Interviewer: What surface does this minibinder cover on its target, a DUF6176 family protein from Vibrio?

Designer: A largely hydrophobic patch formed by helices, the neighboring strands and a loop near the C-terminus. The binder meets it mainly with its third helix, helped by its first helix and N-terminal loop. All structures and outcomes here are computed predictions, not measurements.

Interviewer: The target sequence is: MEVAAGLIKLQTSHQETLAEWQQRMNESVEQVTASLKNEQVMVESWFKLEIESNSYLLWYMRAESLEKAVQAFQASTAEIDIFHMQSIVKMAEGSEQIFAQPLLDFSA

The starting binder is: SEPEFTKEEMYKMVEELERFLEKNKEKFKEIDEDLYEYALEIVEAAKEIIENNPDDNEEAGRMLAKAFFYFFFAFLLNQ

Each mutant is built on and compared with the best design so far. What does Lys12Gln/Phe75Tyr do?

Designer: Predicted affinity falls. Binder position 12, in the first helix, makes no lasting contact either way, and Tyr75, in the third, meets target Phe99 as the phenylalanine does. The contacts don't explain the drop.

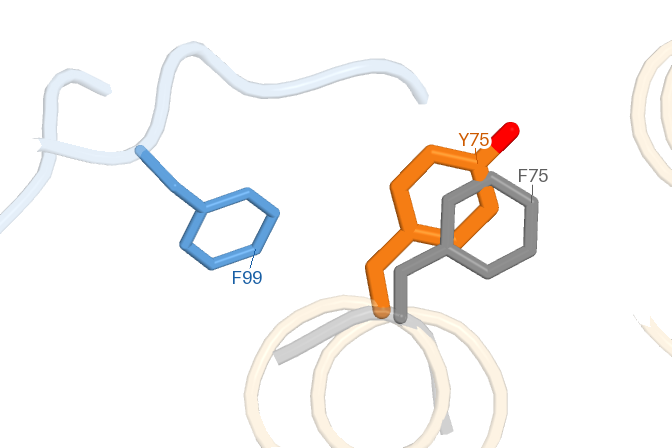
Phe75Tyr beside target Phe99, with the old side chain gray, the new one orange and target residues blue. These views use one predicted model apiece and draw its polar contacts as dashes; only those that persist from model to model count as bonds in the text.

Interviewer: And Phe5His/Glu16Tyr/Phe68Met?

Designer: It scores far below the start, and its placement on the target is too uncertain to read new contacts. The original Phe5 lies against target Gln86, Val89 and Lys90, Phe68 covers Val89, Ala92 and Ser95, and Glu16 grazes Gly94 and Ser95. Losing two phenylalanines around Val89 may be the cost.

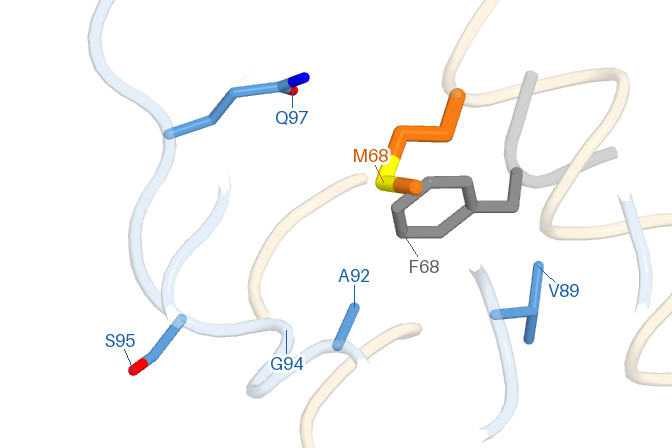
Phe68Met with target Val89, Ala92, Gly94, Ser95 and Gln97.

Interviewer: What about Glu16Asn/Phe68Trp/Phe72Asn?

Designer: Predicted affinity rises, and all three swaps carry forward. Tryptophan's larger ring keeps the old contacts, adds target Ile8, Ile88 and Gln97, and hydrogen-bonds to the Gly94 backbone. Asn72 gives up target Trp59 but bonds to the backbone of Ser95 and Gln97, while Asn16's backbone bonds to Ser95. The target loop's exposed backbone plausibly welcomes polar partners, though no single swap can be credited.

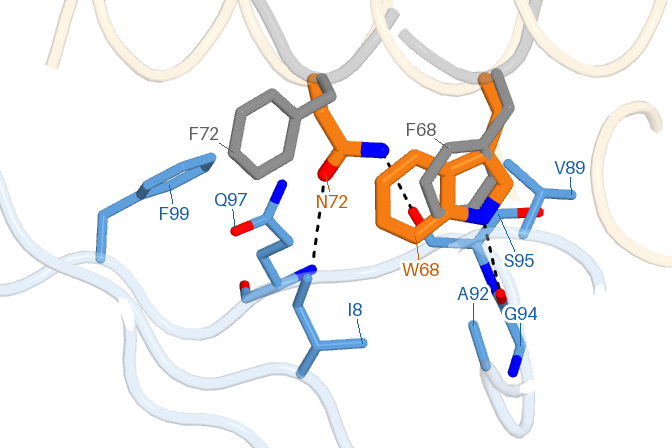
Phe68Trp and Phe72Asn among target Ile8, Val89, Ala92, Gly94, Ser95, Gln97 and Phe99.

Interviewer: How does Glu2Leu/Leu17Ala/Arg62Glu/Ala65Asn fare?

Designer: It is computed to be unfavorable. Leu2 settles against target Phe83, and Ala17 stays marginal. But Glu62 nearly loses target Ile82, which arginine's long chain covers, and Asn65 trades Met85 for Val89. Thinner coverage of that target helix may outweigh the gains, which include a salt bridge from binder Glu9 to target Lys90.

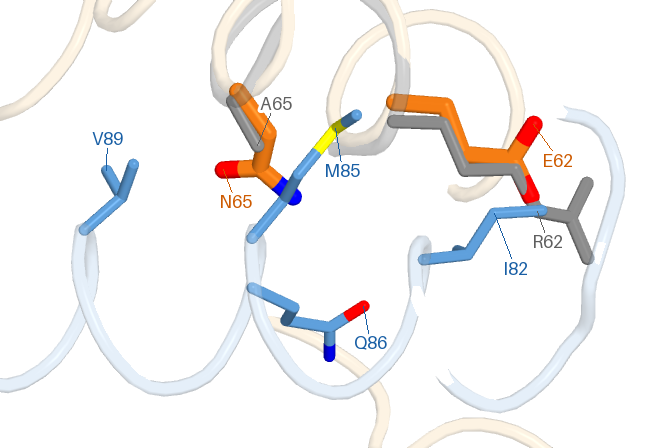
Ala65Asn and Arg62Glu facing target Ile82, Met85, Gln86 and Val89.

Interviewer: Phe5Met alone, in the N-terminal loop?

Designer: Predicted affinity is essentially unchanged, and Phe5 stays. Methionine loses the ring's contacts with target Gln86 and Lys90 and only brushes Val89, so those contacts appear dispensable.

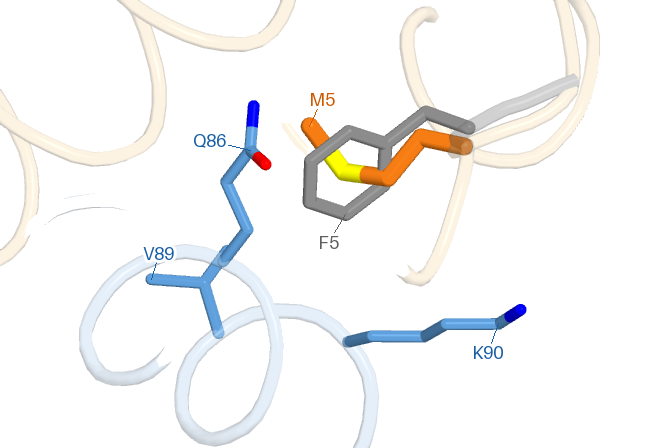
Phe5Met near target Gln86, Val89 and Lys90.

Interviewer: What happens with Arg62Tyr/Phe73Asn, both in the third helix?

Designer: This mutant scores above the best design so far and replaces it. Tyr62 spans target Ile82 and Met85, where arginine reaches only Ile82; a flat ring probably suits those nonpolar side chains. Binder Asn73 keeps target Val70, gives up target Phe73 and hydrogen-bonds to Gln74. Either swap could be responsible.

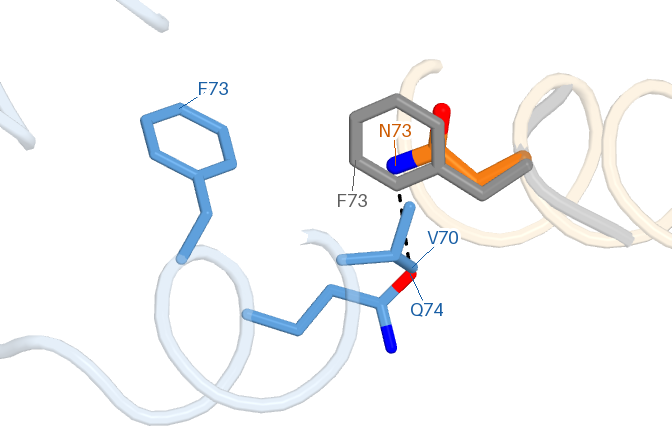
Phe73Asn with the target's Val70, Phe73 and Gln74.

Interviewer: And Asn72Ser?

Designer: It scores about level, so Asn72 remains. The shorter serine loses the hydrogen bonds to the backbone of target Ser95 and Gln97, which suggests they contribute little on balance.

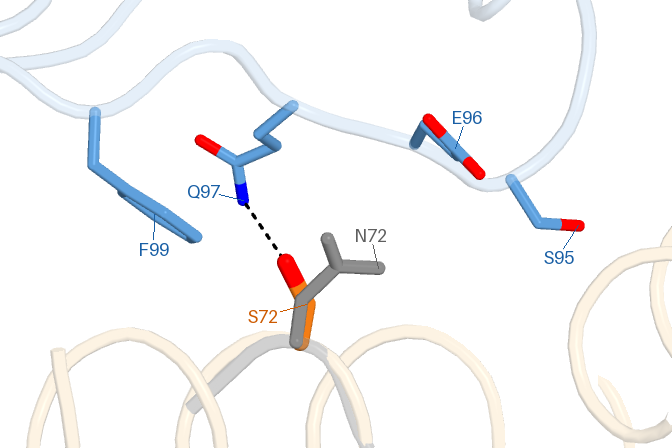
Asn72Ser beside target Ser95, Glu96, Gln97 and Phe99.

Interviewer: What does Glu2Phe/Glu4Asp/Phe69Tyr give?

Designer: No real change in predicted affinity, and it isn't kept. Phe2 gains contact with target Glu79, Ile82 and Phe83, while Asp4 preserves a backbone bond to Lys90. Tyr69 keeps the phenylalanine's partners, target Phe73, Met85, Ile88 and Val89, but binder Trp68 loses Ile88. Gains and losses may cancel.

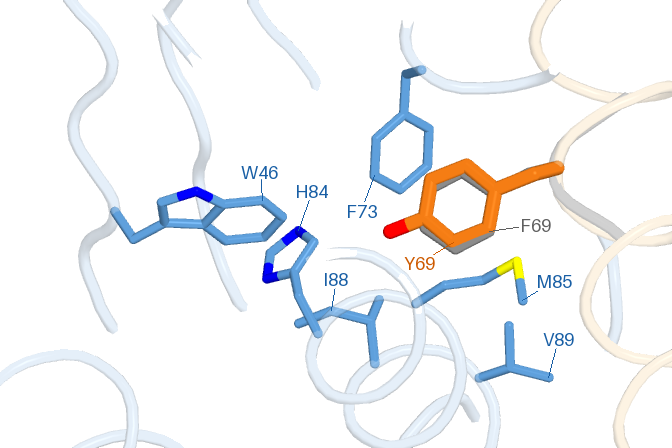
Phe69Tyr among target Trp46, Phe73, His84, Met85, Ile88 and Val89.

Interviewer: Leu77Ala, near the end of the third helix?

Designer: Predicted affinity falls. Leucine reaches target Leu66, Glu67 and Val70, whereas alanine reaches only Glu67. A methyl group is probably too small to cover the two hydrophobic residues.

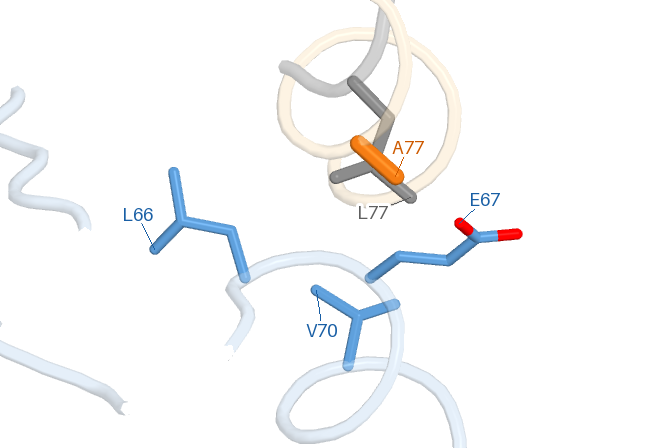
Leu77Ala opposite target Leu66, Glu67 and Val70.

Interviewer: How about Asn16Gln/Phe20Leu in the first helix?

Designer: The pair is computed to be unfavorable. Gln16 keeps target Gly94 and adds a backbone bond to Ser95, and Leu20 still touches Ser95 and Glu96. No partner is lost, so the cause is unclear; leucine may cover the loop less fully than a ring.

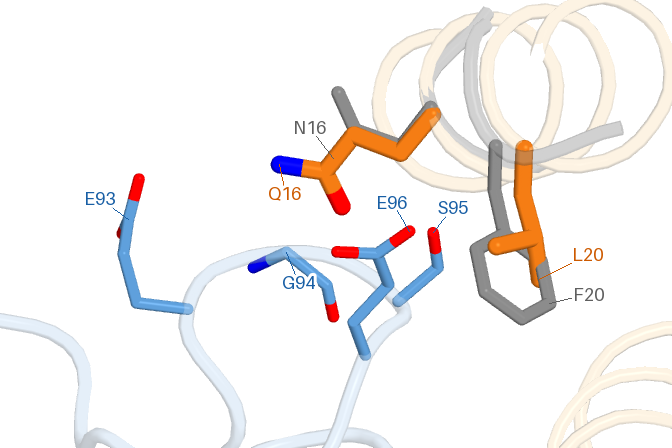
Asn16Gln and Phe20Leu along target Glu93, Gly94, Ser95 and Glu96.

Interviewer: And Pro3Asn/Phe20Glu?

Designer: That scores below the best design so far. Asn3 keeps target Phe83 and trades Gln86 for a hydrogen bond to Ser87. Glu20 puts a negative charge beside target Glu96, where phenylalanine is neutral, so repulsion is a likely contributor.

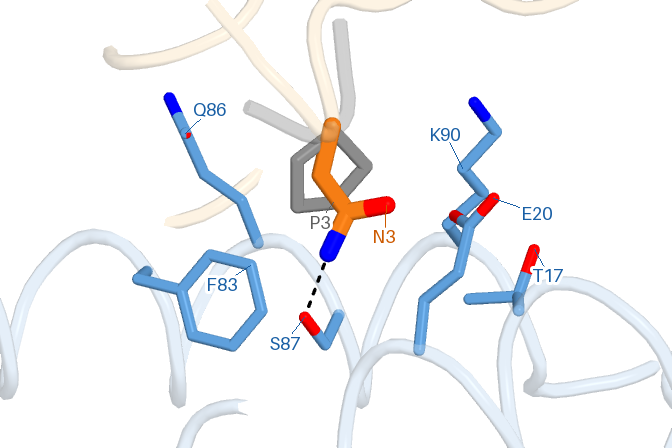
Pro3Asn with target Thr17, Glu20, Phe83, Gln86, Ser87 and Lys90.

Interviewer: What comes of Lys23Ser/Phe69Tyr/Asn72Asp/Leu76Val?

Designer: Predicted affinity falls sharply, and the binder shifts on the target. Ser23 cannot form lysine's salt bridge with target Glu96. Tyr69 loses Ile88 and Val89, Asp72 loses the bond to the Ser95 backbone, and Val76 trades Phe99 for Leu66. With so much disturbed, the blame can't be assigned.

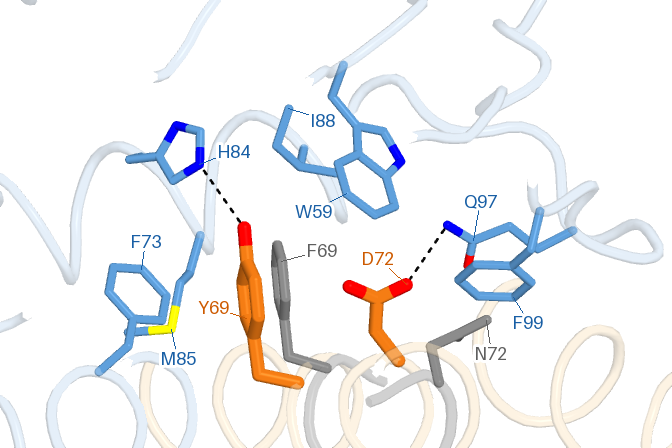
Phe69Tyr and Asn72Asp with target Trp59, Phe73, His84, Met85, Ile88, Gln97 and Phe99.

Interviewer: What about Phe69Gln by itself?

Designer: It is computed to be unfavorable. Glutamine keeps target Phe73 and Met85 and picks up Gln74, but loses Ile88 and Val89. This hydrophobic cluster seems better filled by a ring than by a slim polar chain.

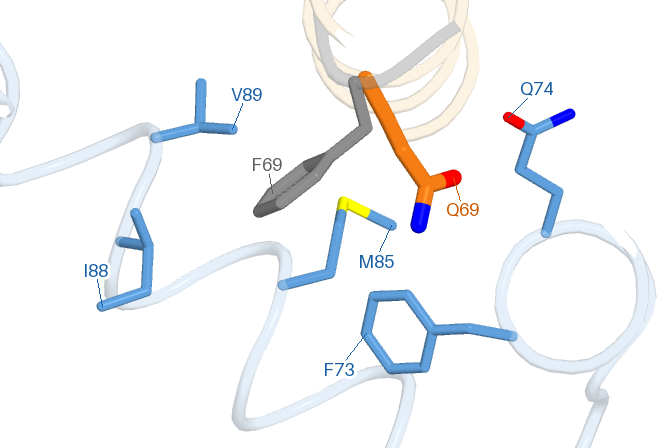
Phe69Gln among target Phe73, Gln74, Met85, Ile88 and Val89.

Interviewer: And Asn16Gln/Leu17Val/Leu76Ile?

Designer: This mutant scores far below the best design so far. Gln16 again adds a backbone bond to target Ser95, Val17 stays peripheral, and Ile76 keeps Trp59 and Phe99. Elsewhere, binder Tyr62 and Lys66 lose target Met85, and the salt bridge to Lys90 disappears. Valine and isoleucine branch close to the backbone and suit helices less well than leucine, which might unsettle the fit.

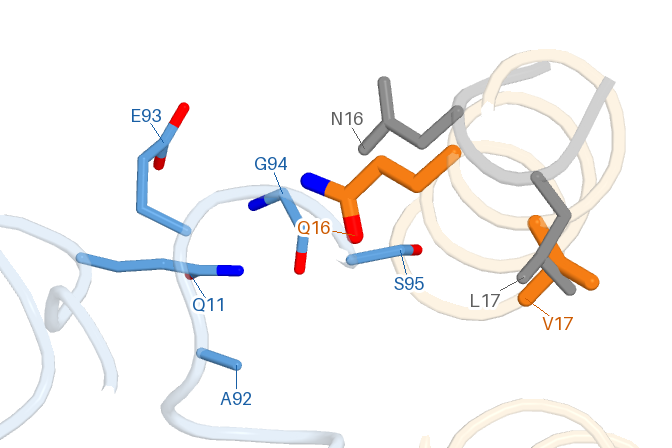
Asn16Gln and Leu17Val near target Gln11, Ala92, Glu93, Gly94 and Ser95.

Interviewer: What does Phe75Leu do?

Designer: Predicted affinity rises, and the swap is kept. Both side chains only skim target Phe99, so the contacts offer no explanation. Leucine may simply sit better within the binder's helix.

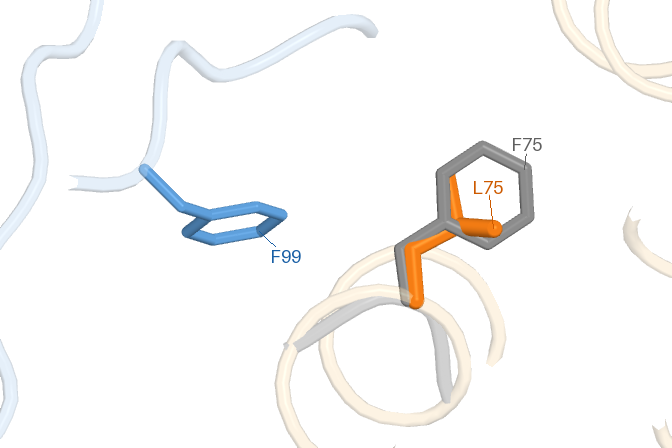
Phe75Leu next to target Phe99.

Interviewer: How does Glu4Arg/Leu17Phe/Asn72Ser compare?

Designer: It scores below the best design so far. Arg4 adds contact with target Phe83 and a hydrogen bond to Gln86, Phe17 remains marginal, and Ser72 again loses the bonds to the loop backbone. Binder Lys23 also loses its salt bridge to target Glu96. Since Asn72Ser alone is neutral in an earlier design, the other swaps are likelier causes.

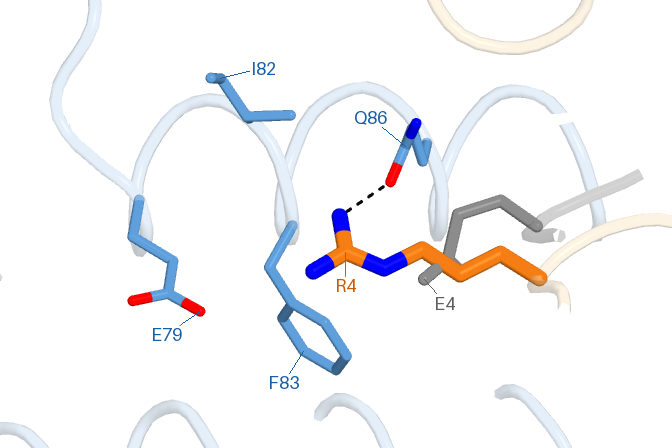
Glu4Arg with target Glu79, Ile82, Phe83 and Gln86.

Interviewer: And Leu76Tyr, late in the third helix?

Designer: It is computed to be strongly unfavorable. Leucine rests against target Trp59 and Phe99; tyrosine keeps Phe99 but swings from Trp59 to Ala4. Binder Phe5, Tyr62 and Asn72 each lose a contact too, suggesting that the bulkier ring fits poorly and disturbs the wider interface.

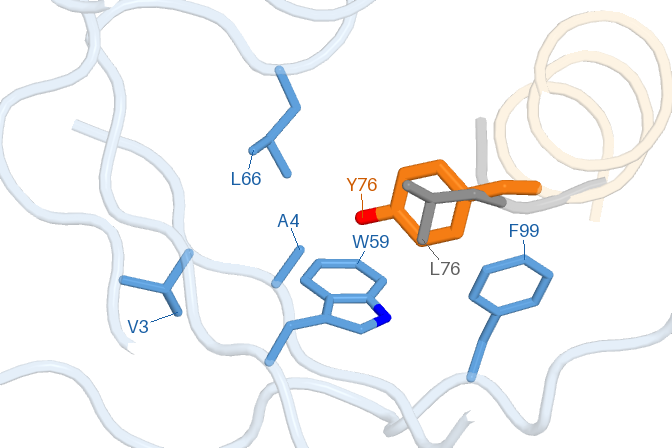
Leu76Tyr among target Val3, Ala4, Trp59, Leu66 and Phe99.

Interviewer: What about Met13Leu/Asn73Phe?

Designer: Predicted affinity falls. Leu13 sits more firmly against target Val89, and the restored binder Phe73 regains the target's Phe73 alongside Val70. Yet binder Tyr62 loses target Met85, perhaps offsetting both gains. Extra hydrophobic contact is no guarantee of improvement.

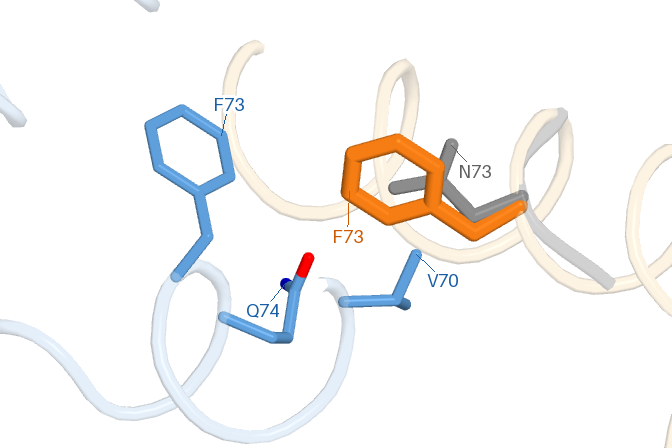
Asn73Phe facing the target's Val70, Phe73 and Gln74.

Interviewer: And Glu2Leu/Asn24Tyr/Asn53His/Ala65Ser?

Designer: The combination is computed to be favorable and is kept. Leu2 covers target Ile82 and Phe83, which glutamate leaves free, and the N-terminal loop gains backbone bonds to target Arg24 and Gln86. Tyr24 lies against target Glu96 and hydrogen-bonds to it, where asparagine hardly reaches. Ser65 adds Gln86 to Met85 and Val89, while His53 stays off the interface. Glu2Leu also appears in an unfavorable mutant, so the credit belongs to the set.

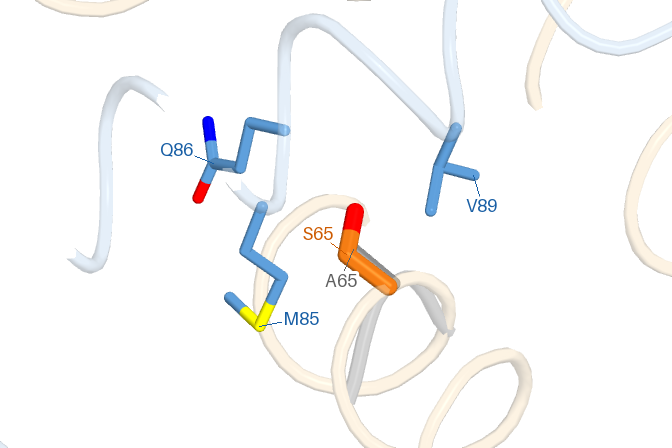
Ala65Ser against target Met85, Gln86 and Val89.

Interviewer: Which design comes out best overall?

Designer: That last mutant, which scores far above the start and has a confidently predicted interface. It carries Glu2Leu/Glu16Asn/Asn24Tyr/Asn53His/Arg62Tyr/Ala65Ser/Phe68Trp/Phe72Asn/Phe73Asn/Phe75Leu.

Its sequence is: SLPEFTKEEMYKMVENLERFLEKYKEKFKEIDEDLYEYALEIVEAAKEIIENHPDDNEEAGYMLSKAWFYFNNALLLNQ

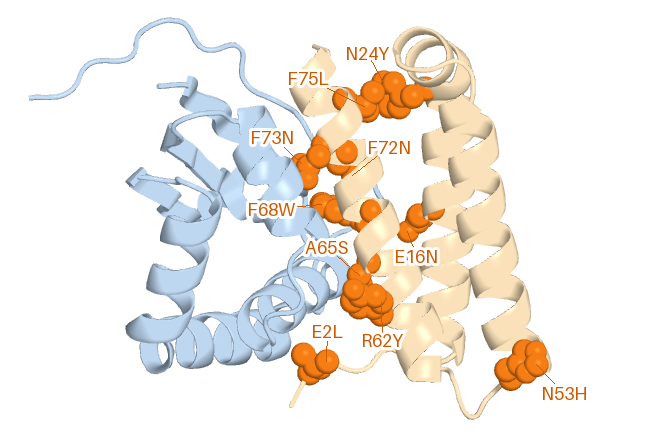
The final complex, with the target pale blue, the binder pale orange and side chains that differ from the start as orange spheres.

Interviewer: So what does this target want from a binder?

Designer: The predictions favor a hydrophobic core on the binder's third helix: a ring at 69 against target Phe73, Met85, Ile88 and Val89, leucine at 76 against Trp59 and Phe99, and leucine at 77 over Leu66 and Val70. Leucine also beats phenylalanine at 75.

On evidence from combined swaps, they favor Trp68 reaching target Ile8 and the loop, Tyr62 over Ile82 and Met85, and small polar residues at binder positions 65, 72 and 73. At the edges, the best design covers target Phe83 with Leu2 and surrounds target Glu96 with Phe20, Lys23 and Tyr24.

The predictions argue against tyrosine at binder position 76, alanine at 77 and glutamine at 69. Less certainly, they argue against valine or isoleucine at 76, negative charge beside target Glu96, and changes that uncover target Met85.